# Editing an antibody against a bacterial GIY-YIG nuclease family protein

The target is a bacterial protein of the GIY-YIG nuclease family, possibly a single domain of it. The binder is an antibody Fv made of a heavy and a light variable domain. Residues are numbered sequentially along each chain, not by an antibody scheme.

Target: MPHSESKIKTDIKAYVRKEAGPYKSWYIGVTNDPERRLFVEHGVQKENGWWIYRGATSAAVARKVEEHFINLGMDGAPGGGDEKSDVVYAYKKTSRTKP

Starting design: VH: QVQLVQSGAEVKKPGSSVKVSCRASGGTFNDYRISWVRQAPGQGLEWMGGILPSSGTTHYAQKFQGRVTITADASTSTAYMELSSLRSEDTAVYYCARTPDGPGGWRDGGDSYLAYWGQGTLVTVSS VL: AIRMTQSPSSVSASVGDRVTITCRASQSILIFLAWYQQKPGKAPKLLIYSADSLQSGVPSRFSGSGSGTDFTLTISSLQPEDFATYYCQQYYSNPLTFGPGTKVDIK

Modelled complex:
């Protein structure tokens, strides 16, 4: 279910605030396969980790959200994903995750 | 389309137990929390507890701790709520409810609003 | 547990009226607040999540606002099908808690 840029930003900000953690403790990216990216490639724990992903209305919107949070201090790899990467995801980094 | 179908109405004696079922269809059962909410006649909504089926992790409201047991059976996509030592004030409609589908979700820590609701099960406790 | 209150407990209103319902949390819940509509004999229906986000299929006359401890549900032009009881609910932390409800009746 696609979401607007504004809604995705609001949701991610609220999740970060709930943990009272700084943006630098979080990683953000874009993908077309969030389950594989988060739980296999980044090693985020599905049941015990802190993570969120949201489908954007376009890959361009997903990229704008990614850039927004990188500018606020989240870790990330600008230029990741492709033209089909319309899902934004974020997770709280731990000793077990691979950014 | 996610649907939650509950077992039928029950009439119980004080001191007995009731077990209400909630069968989910139209989604991935294991990854989404199922909560139980009750509503006494003319009263508001009261959260009883919930379960995350994939881990079996449960949380209960303190008021019901020790009397309620919530379980899930992934093979039948069914959650259960059992309330023991029934009293007349336990007369209520009991709802199961589930978090929304979506591109992922908030897993723990009360991050879930309740997007899908069962039809409700009336439990009447009378002498 | 986070205590939720609602005001008013009931309101009498006419079709076309603007109705405002408030919800207060005993501590900050950020934006983790939902609004539900319930009609007699029916399950609650989700209207608003994340304080101000409209659930799919809900008419645009419904809107939510607020953050922290103070939240508002607004019906901009009341329709006959909107006479119901409205509940807020925090989902910031377990135990999940609901407000006591606001009944909206026809005048």
């Amino acid at each position: 279910m696609p979401h607007s840029e504004s809604k995705i930003k609001t949701d991610i900000k609220a999740y970060v605030r709930k943990e009272a953690g700084p943006y630098k403790s979080w990683y953000i990216g874009v993908t077309n396969d969030p389950e594989r990216r988060l739980f296999v490639e980044h090693g985020v724990q599905k049941e015990n980790g802190w993570w969120i992903y949201r489908g954007a209305t376009s890959a361009a919107v997903a990229r704008k959200v990614e850039e927004h949070f990188i500018n606020l201090g989240m870790d990330g790899a600008p230029g990741g994903g492709d033209e089909k990467s319309d899902v934004v995801y974020a997770y709280k980094k731990t000793s077990r995750t691979k950014p | 389309q996610v649907q939650l179908v509950q077992s039928g109405a029950e009439v119980k004696k004080p001191g007995s137990s009731v077990k209400v079922s909630c069968r989910a269809s139209g989604g991935t059962f294991n990854d989404y929390r199922i909560s139980w909410v009750r509503q006494a006649p003319g009263q508001g909504l009261e959260w009883m507890g919930g379960i995350l089926p994939s881990s079996g992790t449960t949380h209960y409201a303190q008021k019901f701790q020790g009397r309620v047991t919530i379980t899930a059976d992934a093979s039948t996509s069914t959650a259960y709520m059992e309330l023991s030592s029934l009293r007349s004030e336990d007369t209520a409609v009991y709802y199961c409810a589930r978090t929304p589908d979506g591109p992922g979700g908030w897993r723990d820590g009360g991050d879930s609003y309740l997007a899908y609701w069962g039809q409700g099960t009336l439990v009447t406790v009378s002498s | 547990a986070i205590r939720m209150t609602q005001s008013p407990s009931s309101v009498s209103a006419s079709v076309g009226d603007r109705v405002t319902i408030t919800c207060r949390a005993s501590q900050s819940i950020l934006i983790f607040l939902a609004w539900y509509q319930q009609k007699p004999g029916k399950a609650p229906k989700l209207l608003i999540y994340s304080a101000d986000s409209l659930q799919s299929g809900v008419p645009s006359r419904f809107s939510g606002s607020g953050s922290g401890t103070d939240f508002t549900l607004t019906i901009s032009s009341l329709q006959p099908e909107d006479f119901a009881t409205y509940y807020c609910q925090q989902y910031y932390s377990n135990p999940l808690t609901f407000g006591p409800g606001t009944k909206v009746d026809i005048k």

The light chain sits against a helical stretch of the target. Light L30, I31, F32 and Y92 pack around target A14, Y15, R17 and K18, while light S50 and S53 hydrogen-bond to target K7. From CDR-H3, heavy W106 rests on target Y15 and heavy P103 on the strand residue Y53. Along a target loop, heavy D31 forms a salt bridge with K46 and heavy S54 hydrogen-bonds to E47.

All structures and effects here come from comparing computer predictions, and none is measured. Each step edits the parent, meaning the best design so far.

## 1. Heavy position 107

Changing R to L at heavy position 107, in CDR-H3, decreases predicted affinity. The arginine only grazes target E47, yet with leucine the antibody has no reliable pose. A positive charge near that glutamate may help, or the loop may need a polar residue here. The parent stays.

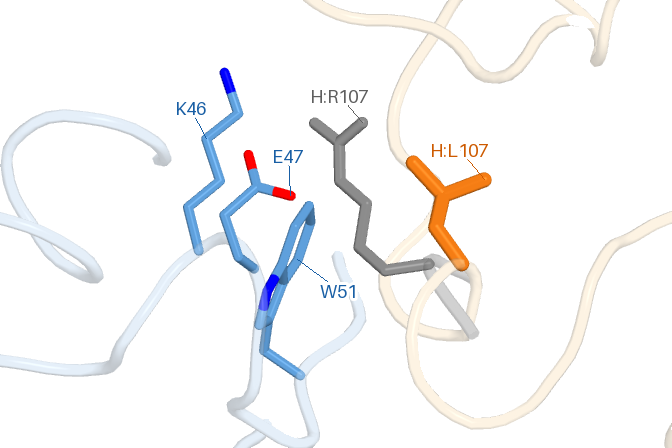
Heavy R107L beside target K46, E47 and W51, with the old side chain gray, the new one orange and target residues blue. In every panel, a dashed line is a polar contact in that particular model; some don't hold up in repeat predictions, and the text doesn't count them.

## 2. Heavy position 102

With G to L at heavy position 102, also in CDR-H3, predicted affinity increases. Glycine brushes target Y53, and leucine brushes both W51 and Y53. So little added contact hardly explains the gain, and replacing a flexible glycine may instead steady the loop. This design becomes the parent.

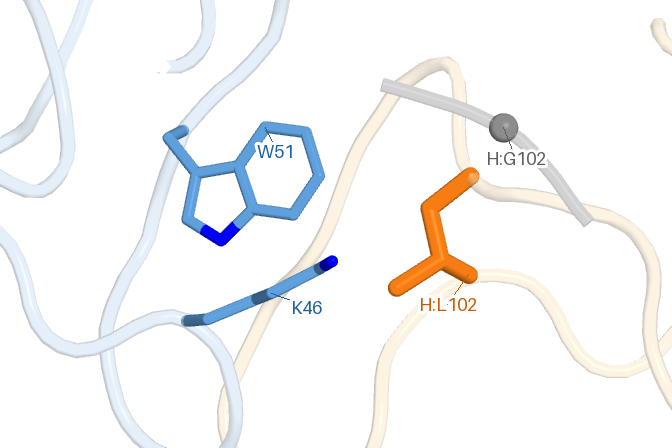
Heavy G102L near target K46 and W51, with the old binder laid onto the new pose.

## 3. Light position 30

The edit L to F at light position 30 decreases predicted affinity sharply. In the parent, this CDR-L1 leucine packs against target A14, R17 and K18. With phenylalanine, no dependable pose emerges. Both residues are hydrophobic, so the likely problem is fitting a larger, rigid ring against the helix. The edit is dropped.

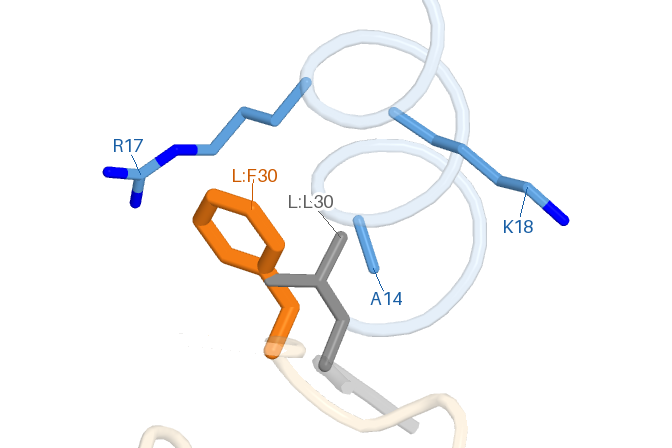
Light L30F with target A14, R17 and K18.

## 4. Heavy position 106

Predicted affinity is essentially unchanged by W to L at heavy position 106. The CDR-H3 tryptophan packs against target Y15, K18 and W50, and its backbone hydrogen-bonds to that of G49. Leucine keeps only the Y15 and W50 contacts, but heavy P103 gains packing on target Y53 and heavy R107 on N48. A smaller hydrophobic residue appears adequate, perhaps because its neighbors compensate. The parent keeps tryptophan.

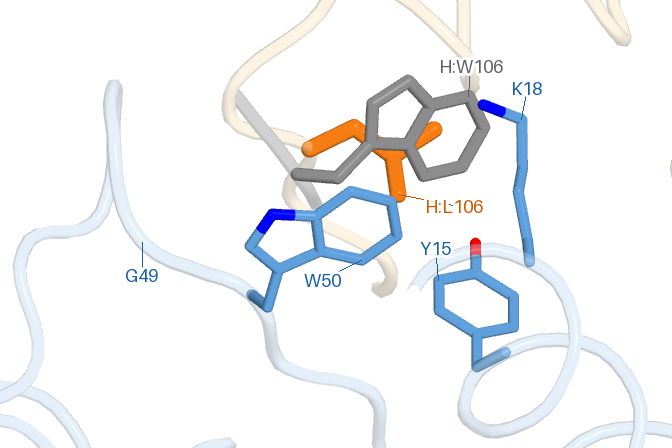
Heavy W106L with target Y15, K18, G49 and W50.

## 5. Heavy position 102

Replacing L with Y at heavy position 102 leaves predicted affinity about level. Leucine's faint contacts with target W51 and Y53 give way to no lasting contact, and heavy W106 loses its packing on target W50. This suggests that leucine's benefit does not depend on touching the target. Leucine stays.

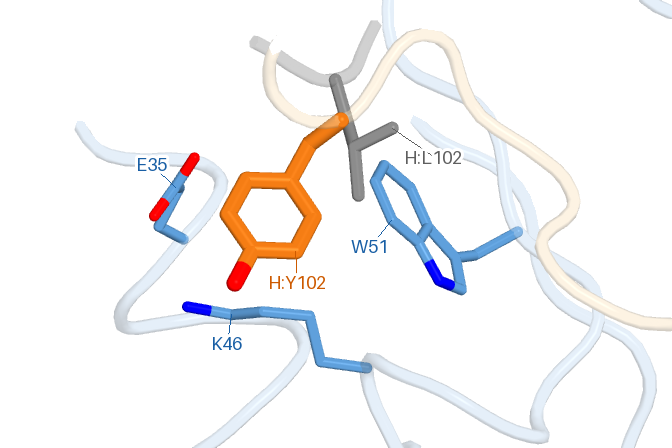
Heavy L102Y with target E35, K46 and W51.

## 6. Light position 31

A large decrease in predicted affinity follows I to L at light position 31, in CDR-L1. Isoleucine packs on target D11 and A14, whereas the leucine variant cannot be placed with confidence. The two residues are isomers, but isoleucine branches closer to the backbone. That shape may matter for the fit against the helix or for the loop's own conformation. Isoleucine is retained.

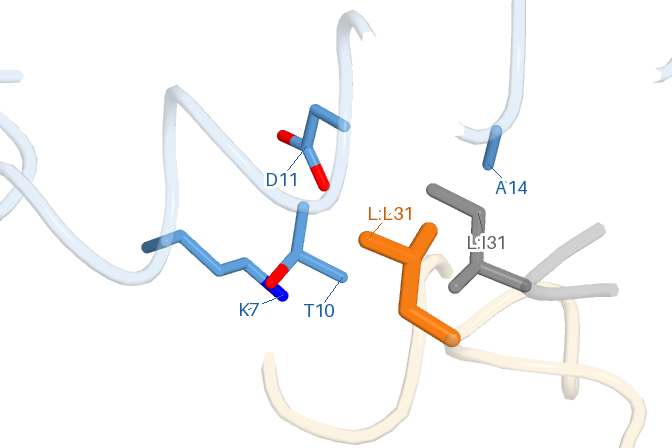
Light I31L with target K7, T10, D11 and A14.

## 7. Heavy position 102

L to M at heavy position 102 makes little difference to predicted affinity. Where leucine just reaches target W51 and Y53, the flexible methionine packs against both, plus E35, F39 and K46. Leucine, tyrosine and methionine thus perform alike despite very different contacts, which fits the idea that replacing glycine is what helps. The parent is unchanged.

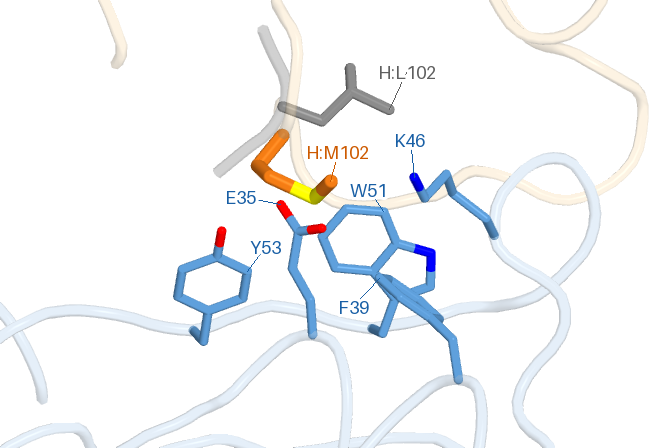
Heavy L102M with target E35, F39, K46, W51 and Y53.

## 8. Light position 52

When D changes to S at light position 52, in CDR-L2, predicted affinity decreases steeply. The aspartate lies against target K7 and forms a salt bridge with it. Serine is shorter and neutral, and the variant has no trustworthy pose. The charge pair probably helps anchor the light chain, and aspartate stays.

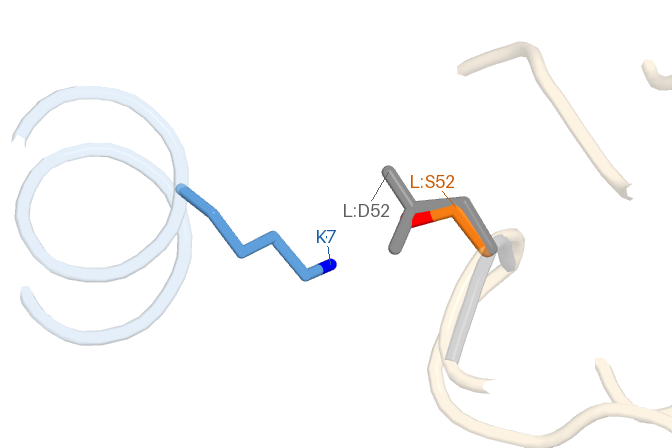
Light D52S near target K7, with the variant laid onto the parent's pose.

## 9. Light position 32

F to W at light position 32 greatly decreases predicted affinity. The CDR-L1 phenylalanine nestles among target A14, Y15 and K18, and with tryptophan the pose becomes uncertain. The double ring is probably too large for this space. As at light positions 30 and 31, a seemingly conservative edit is poorly tolerated, and it is discarded.

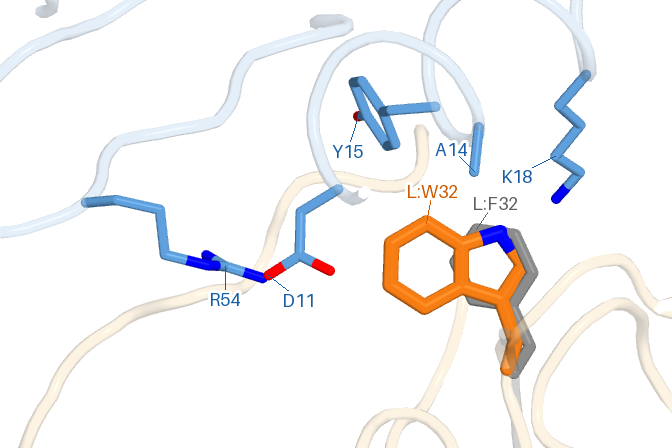
Light F32W with target D11, A14, Y15, K18 and R54.

## 10. Light position 49

Predicted affinity increases with Y to D at light position 49, a framework site just before CDR-L2. Tyrosine makes no steady contact, while aspartate forms a salt bridge with target K7. Together with step 8, this suggests that the lysine favors acidic partners.

Other contacts move too, so the bridge may not be the whole explanation. Heavy L102 gains packing on target R54, and heavy P103 on W51 and Y53. Heavy S54 loses its bond to target E47, light I31 its packing on D11, and light F32 its packing on Y15. The edit is carried forward.

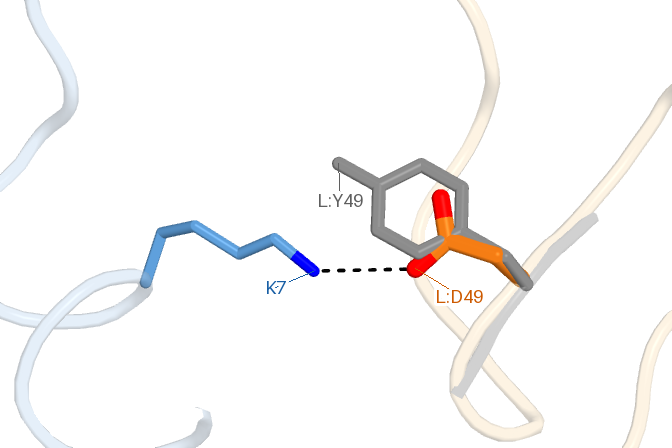
Light Y49D with target K7, the old binder laid onto the new pose.

## 11. Heavy position 55

Editing S to D at heavy position 55, in CDR-H2, decreases predicted affinity. Serine lightly touches target E47, and aspartate puts a negative charge beside that glutamate, so repulsion is a plausible cause. Heavy D31 also comes near the like-charged target E35. Heavy R107 loses packing on target W50, while heavy L102 gains some on target H3. The parent keeps serine.

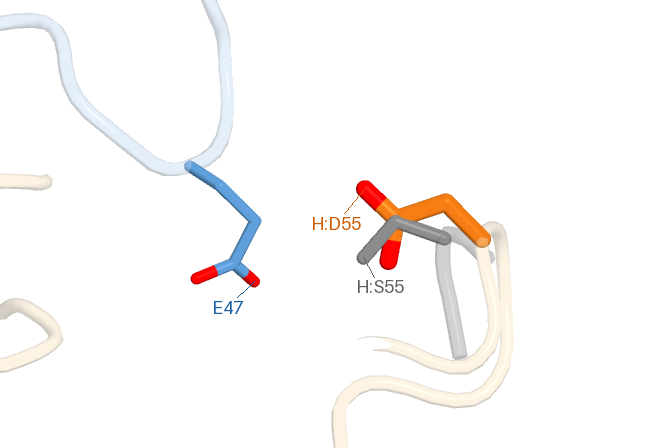
Heavy S55D with target E47, the old binder laid onto the new pose.

## 12. Heavy position 103

P to T at heavy position 103, in CDR-H3, increases predicted affinity. Proline packs on target W51 and Y53, with backbone hydrogen bonds to Y53 and R54. Threonine packs on target Y15 and I52 instead, and the pose shifts.

Heavy S55 now hydrogen-bonds to target E47, and heavy D101 to target H3. On the other hand, heavy D31 approaches target E35, heavy L102 leaves R54, and heavy G105 loses a backbone bond with W51. Removing proline's ring may let the loop settle better, though no single contact accounts for the gain. This is the new parent.

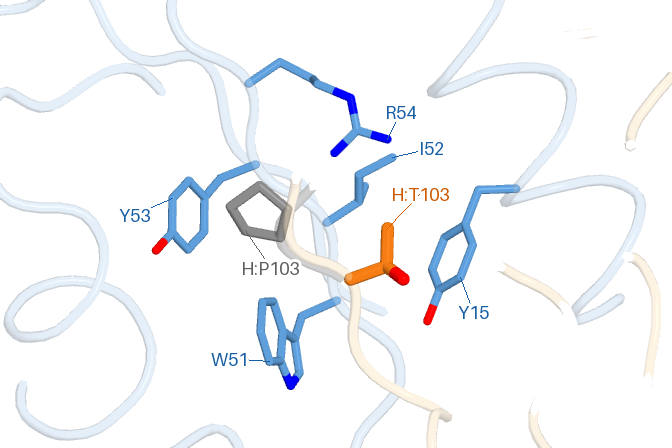
Heavy P103T with target Y15, W51, I52, Y53 and R54.

## 13. Heavy position 54

Predicted affinity decreases after S to N at heavy position 54, in CDR-H2. Serine skims target K46, and asparagine holds no steady contact. Heavy L52 gains packing on target E47, heavy R107 on N48, and heavy G105 regains its bond with W51. Heavy D101 loses target H3 and R54, and heavy D31 moves away from E35. These mixed changes do not clearly explain the decrease. Serine stays.

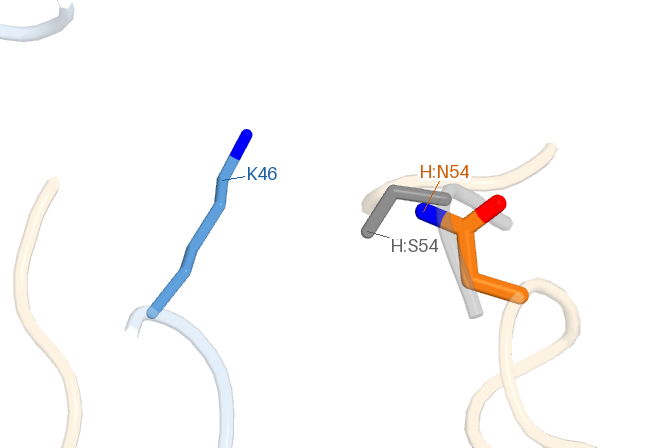
Heavy S54N with target K46.

## 14. Light position 92

Y to D at light position 92, in CDR-L3, brings a large decrease in predicted affinity. Tyrosine packs on target K18 and hydrogen-bonds to it through the backbone. Aspartate could in principle pair with the lysine's charge, yet no convincing pose results. K18 seems to need a broad surface against its hydrocarbon stem more than a charge here. The edit is dropped.

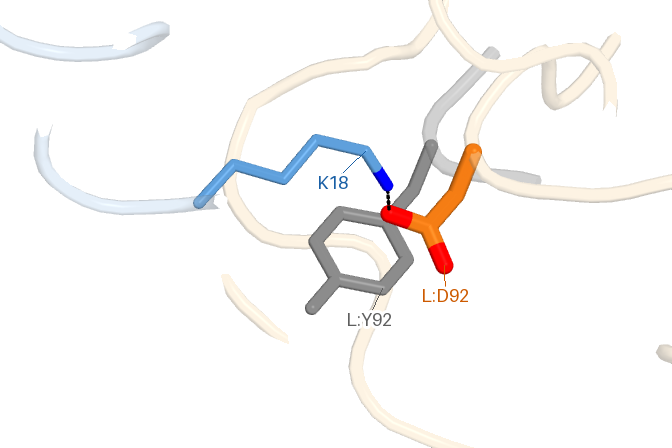
Light Y92D with target K18.

## 15. Heavy position 109

With G to K at heavy position 109, in CDR-H3, predicted affinity holds roughly steady. Glycine's backbone hydrogen-bonds to target K18, while lysine makes no persistent contact. Heavy T103 gains packing on target Y53 and backbone bonds to Y53 and R54, which may offset that loss. Heavy D101 and D31 change as in step 13. The parent remains.

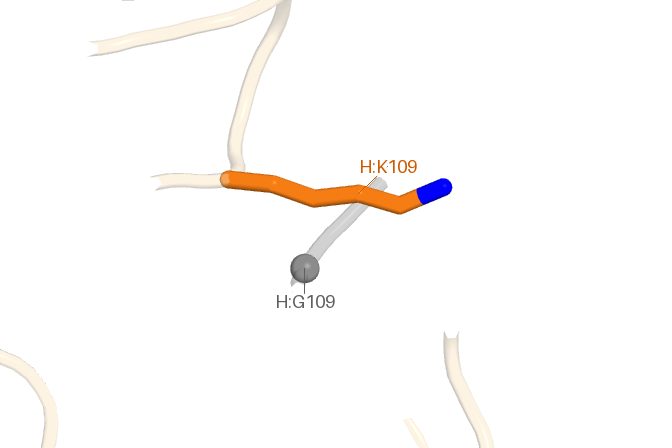
Heavy G109K, with no target residue close enough to be drawn.

## 16. Heavy position 52

Changing L to Y at heavy position 52, in CDR-H2, increases predicted affinity substantially. Leucine has no stable contact, whereas tyrosine packs on target E47. Its longer, flat side chain probably bridges the gap to the target loop.

Heavy T103 gains packing on target Y53 and backbone bonds to Y53 and R54. Heavy D101 loses target H3 and R54, and heavy D31 leaves E35. The same shifts occur in step 15 without benefit, which points to the tyrosine itself. The edit is kept.

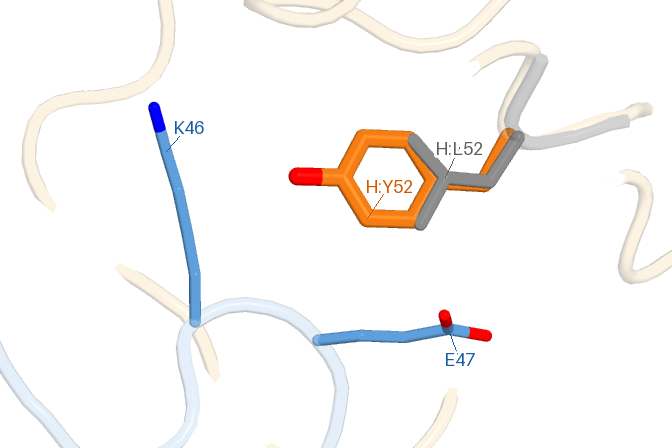
Heavy L52Y with target K46 and E47, the old binder laid onto the new pose.

## The resulting design

The best design combines heavy L52Y, G102L and P103T with light Y49D. Its predicted affinity is far higher than the start's, and its interface is modelled with confidence.

Final design: VH: QVQLVQSGAEVKKPGSSVKVSCRASGGTFNDYRISWVRQAPGQGLEWMGGIYPSSGTTHYAQKFQGRVTITADASTSTAYMELSSLRSEDTAVYYCARTPDLTGGWRDGGDSYLAYWGQGTLVTVSS VL: AIRMTQSPSSVSASVGDRVTITCRASQSILIFLAWYQQKPGKAPKLLIDSADSLQSGVPSRFSGSGSGTDFTLTISSLQPEDFATYYCQQYYSNPLTFGPGTKVDIK

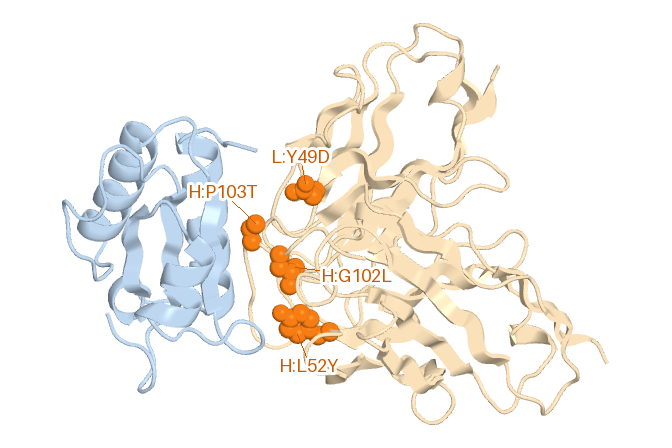
The whole final complex, with the target pale blue, the binder pale orange and the side chains that differ from the start as orange spheres.

## What this target wants from a binder

Against target A14, Y15, R17 and K18, the predictions favor closely fitted hydrophobic and aromatic residues: light L30, I31, F32 and Y92. Avoid larger rings at 30 and 32, altered branching at 31, and aspartate at 92. Heavy W106 covers target Y15, K18 and W50, although leucine does about as well.

Near target K7, the predictions favor aspartates at light 49 and 52, even though light S53 supplies the main K7 contact in the final model. The loop at target K46 and E47 suits an acidic heavy D31 for the lysine, and an aromatic heavy Y52 with hydrogen-bonding S55 and T57 for the glutamate. Avoid aspartate at heavy 55, asparagine at 54 and leucine at 107.

Along the target strand, heavy G105 and T103 make backbone hydrogen bonds with W51, Y53 and R54, while heavy D111 pairs with R54 and hydrogen-bonds to Y15. Here the predictions favor threonine over proline at heavy 103 and a larger residue than glycine at 102, where extra contacts alone bring no further gain.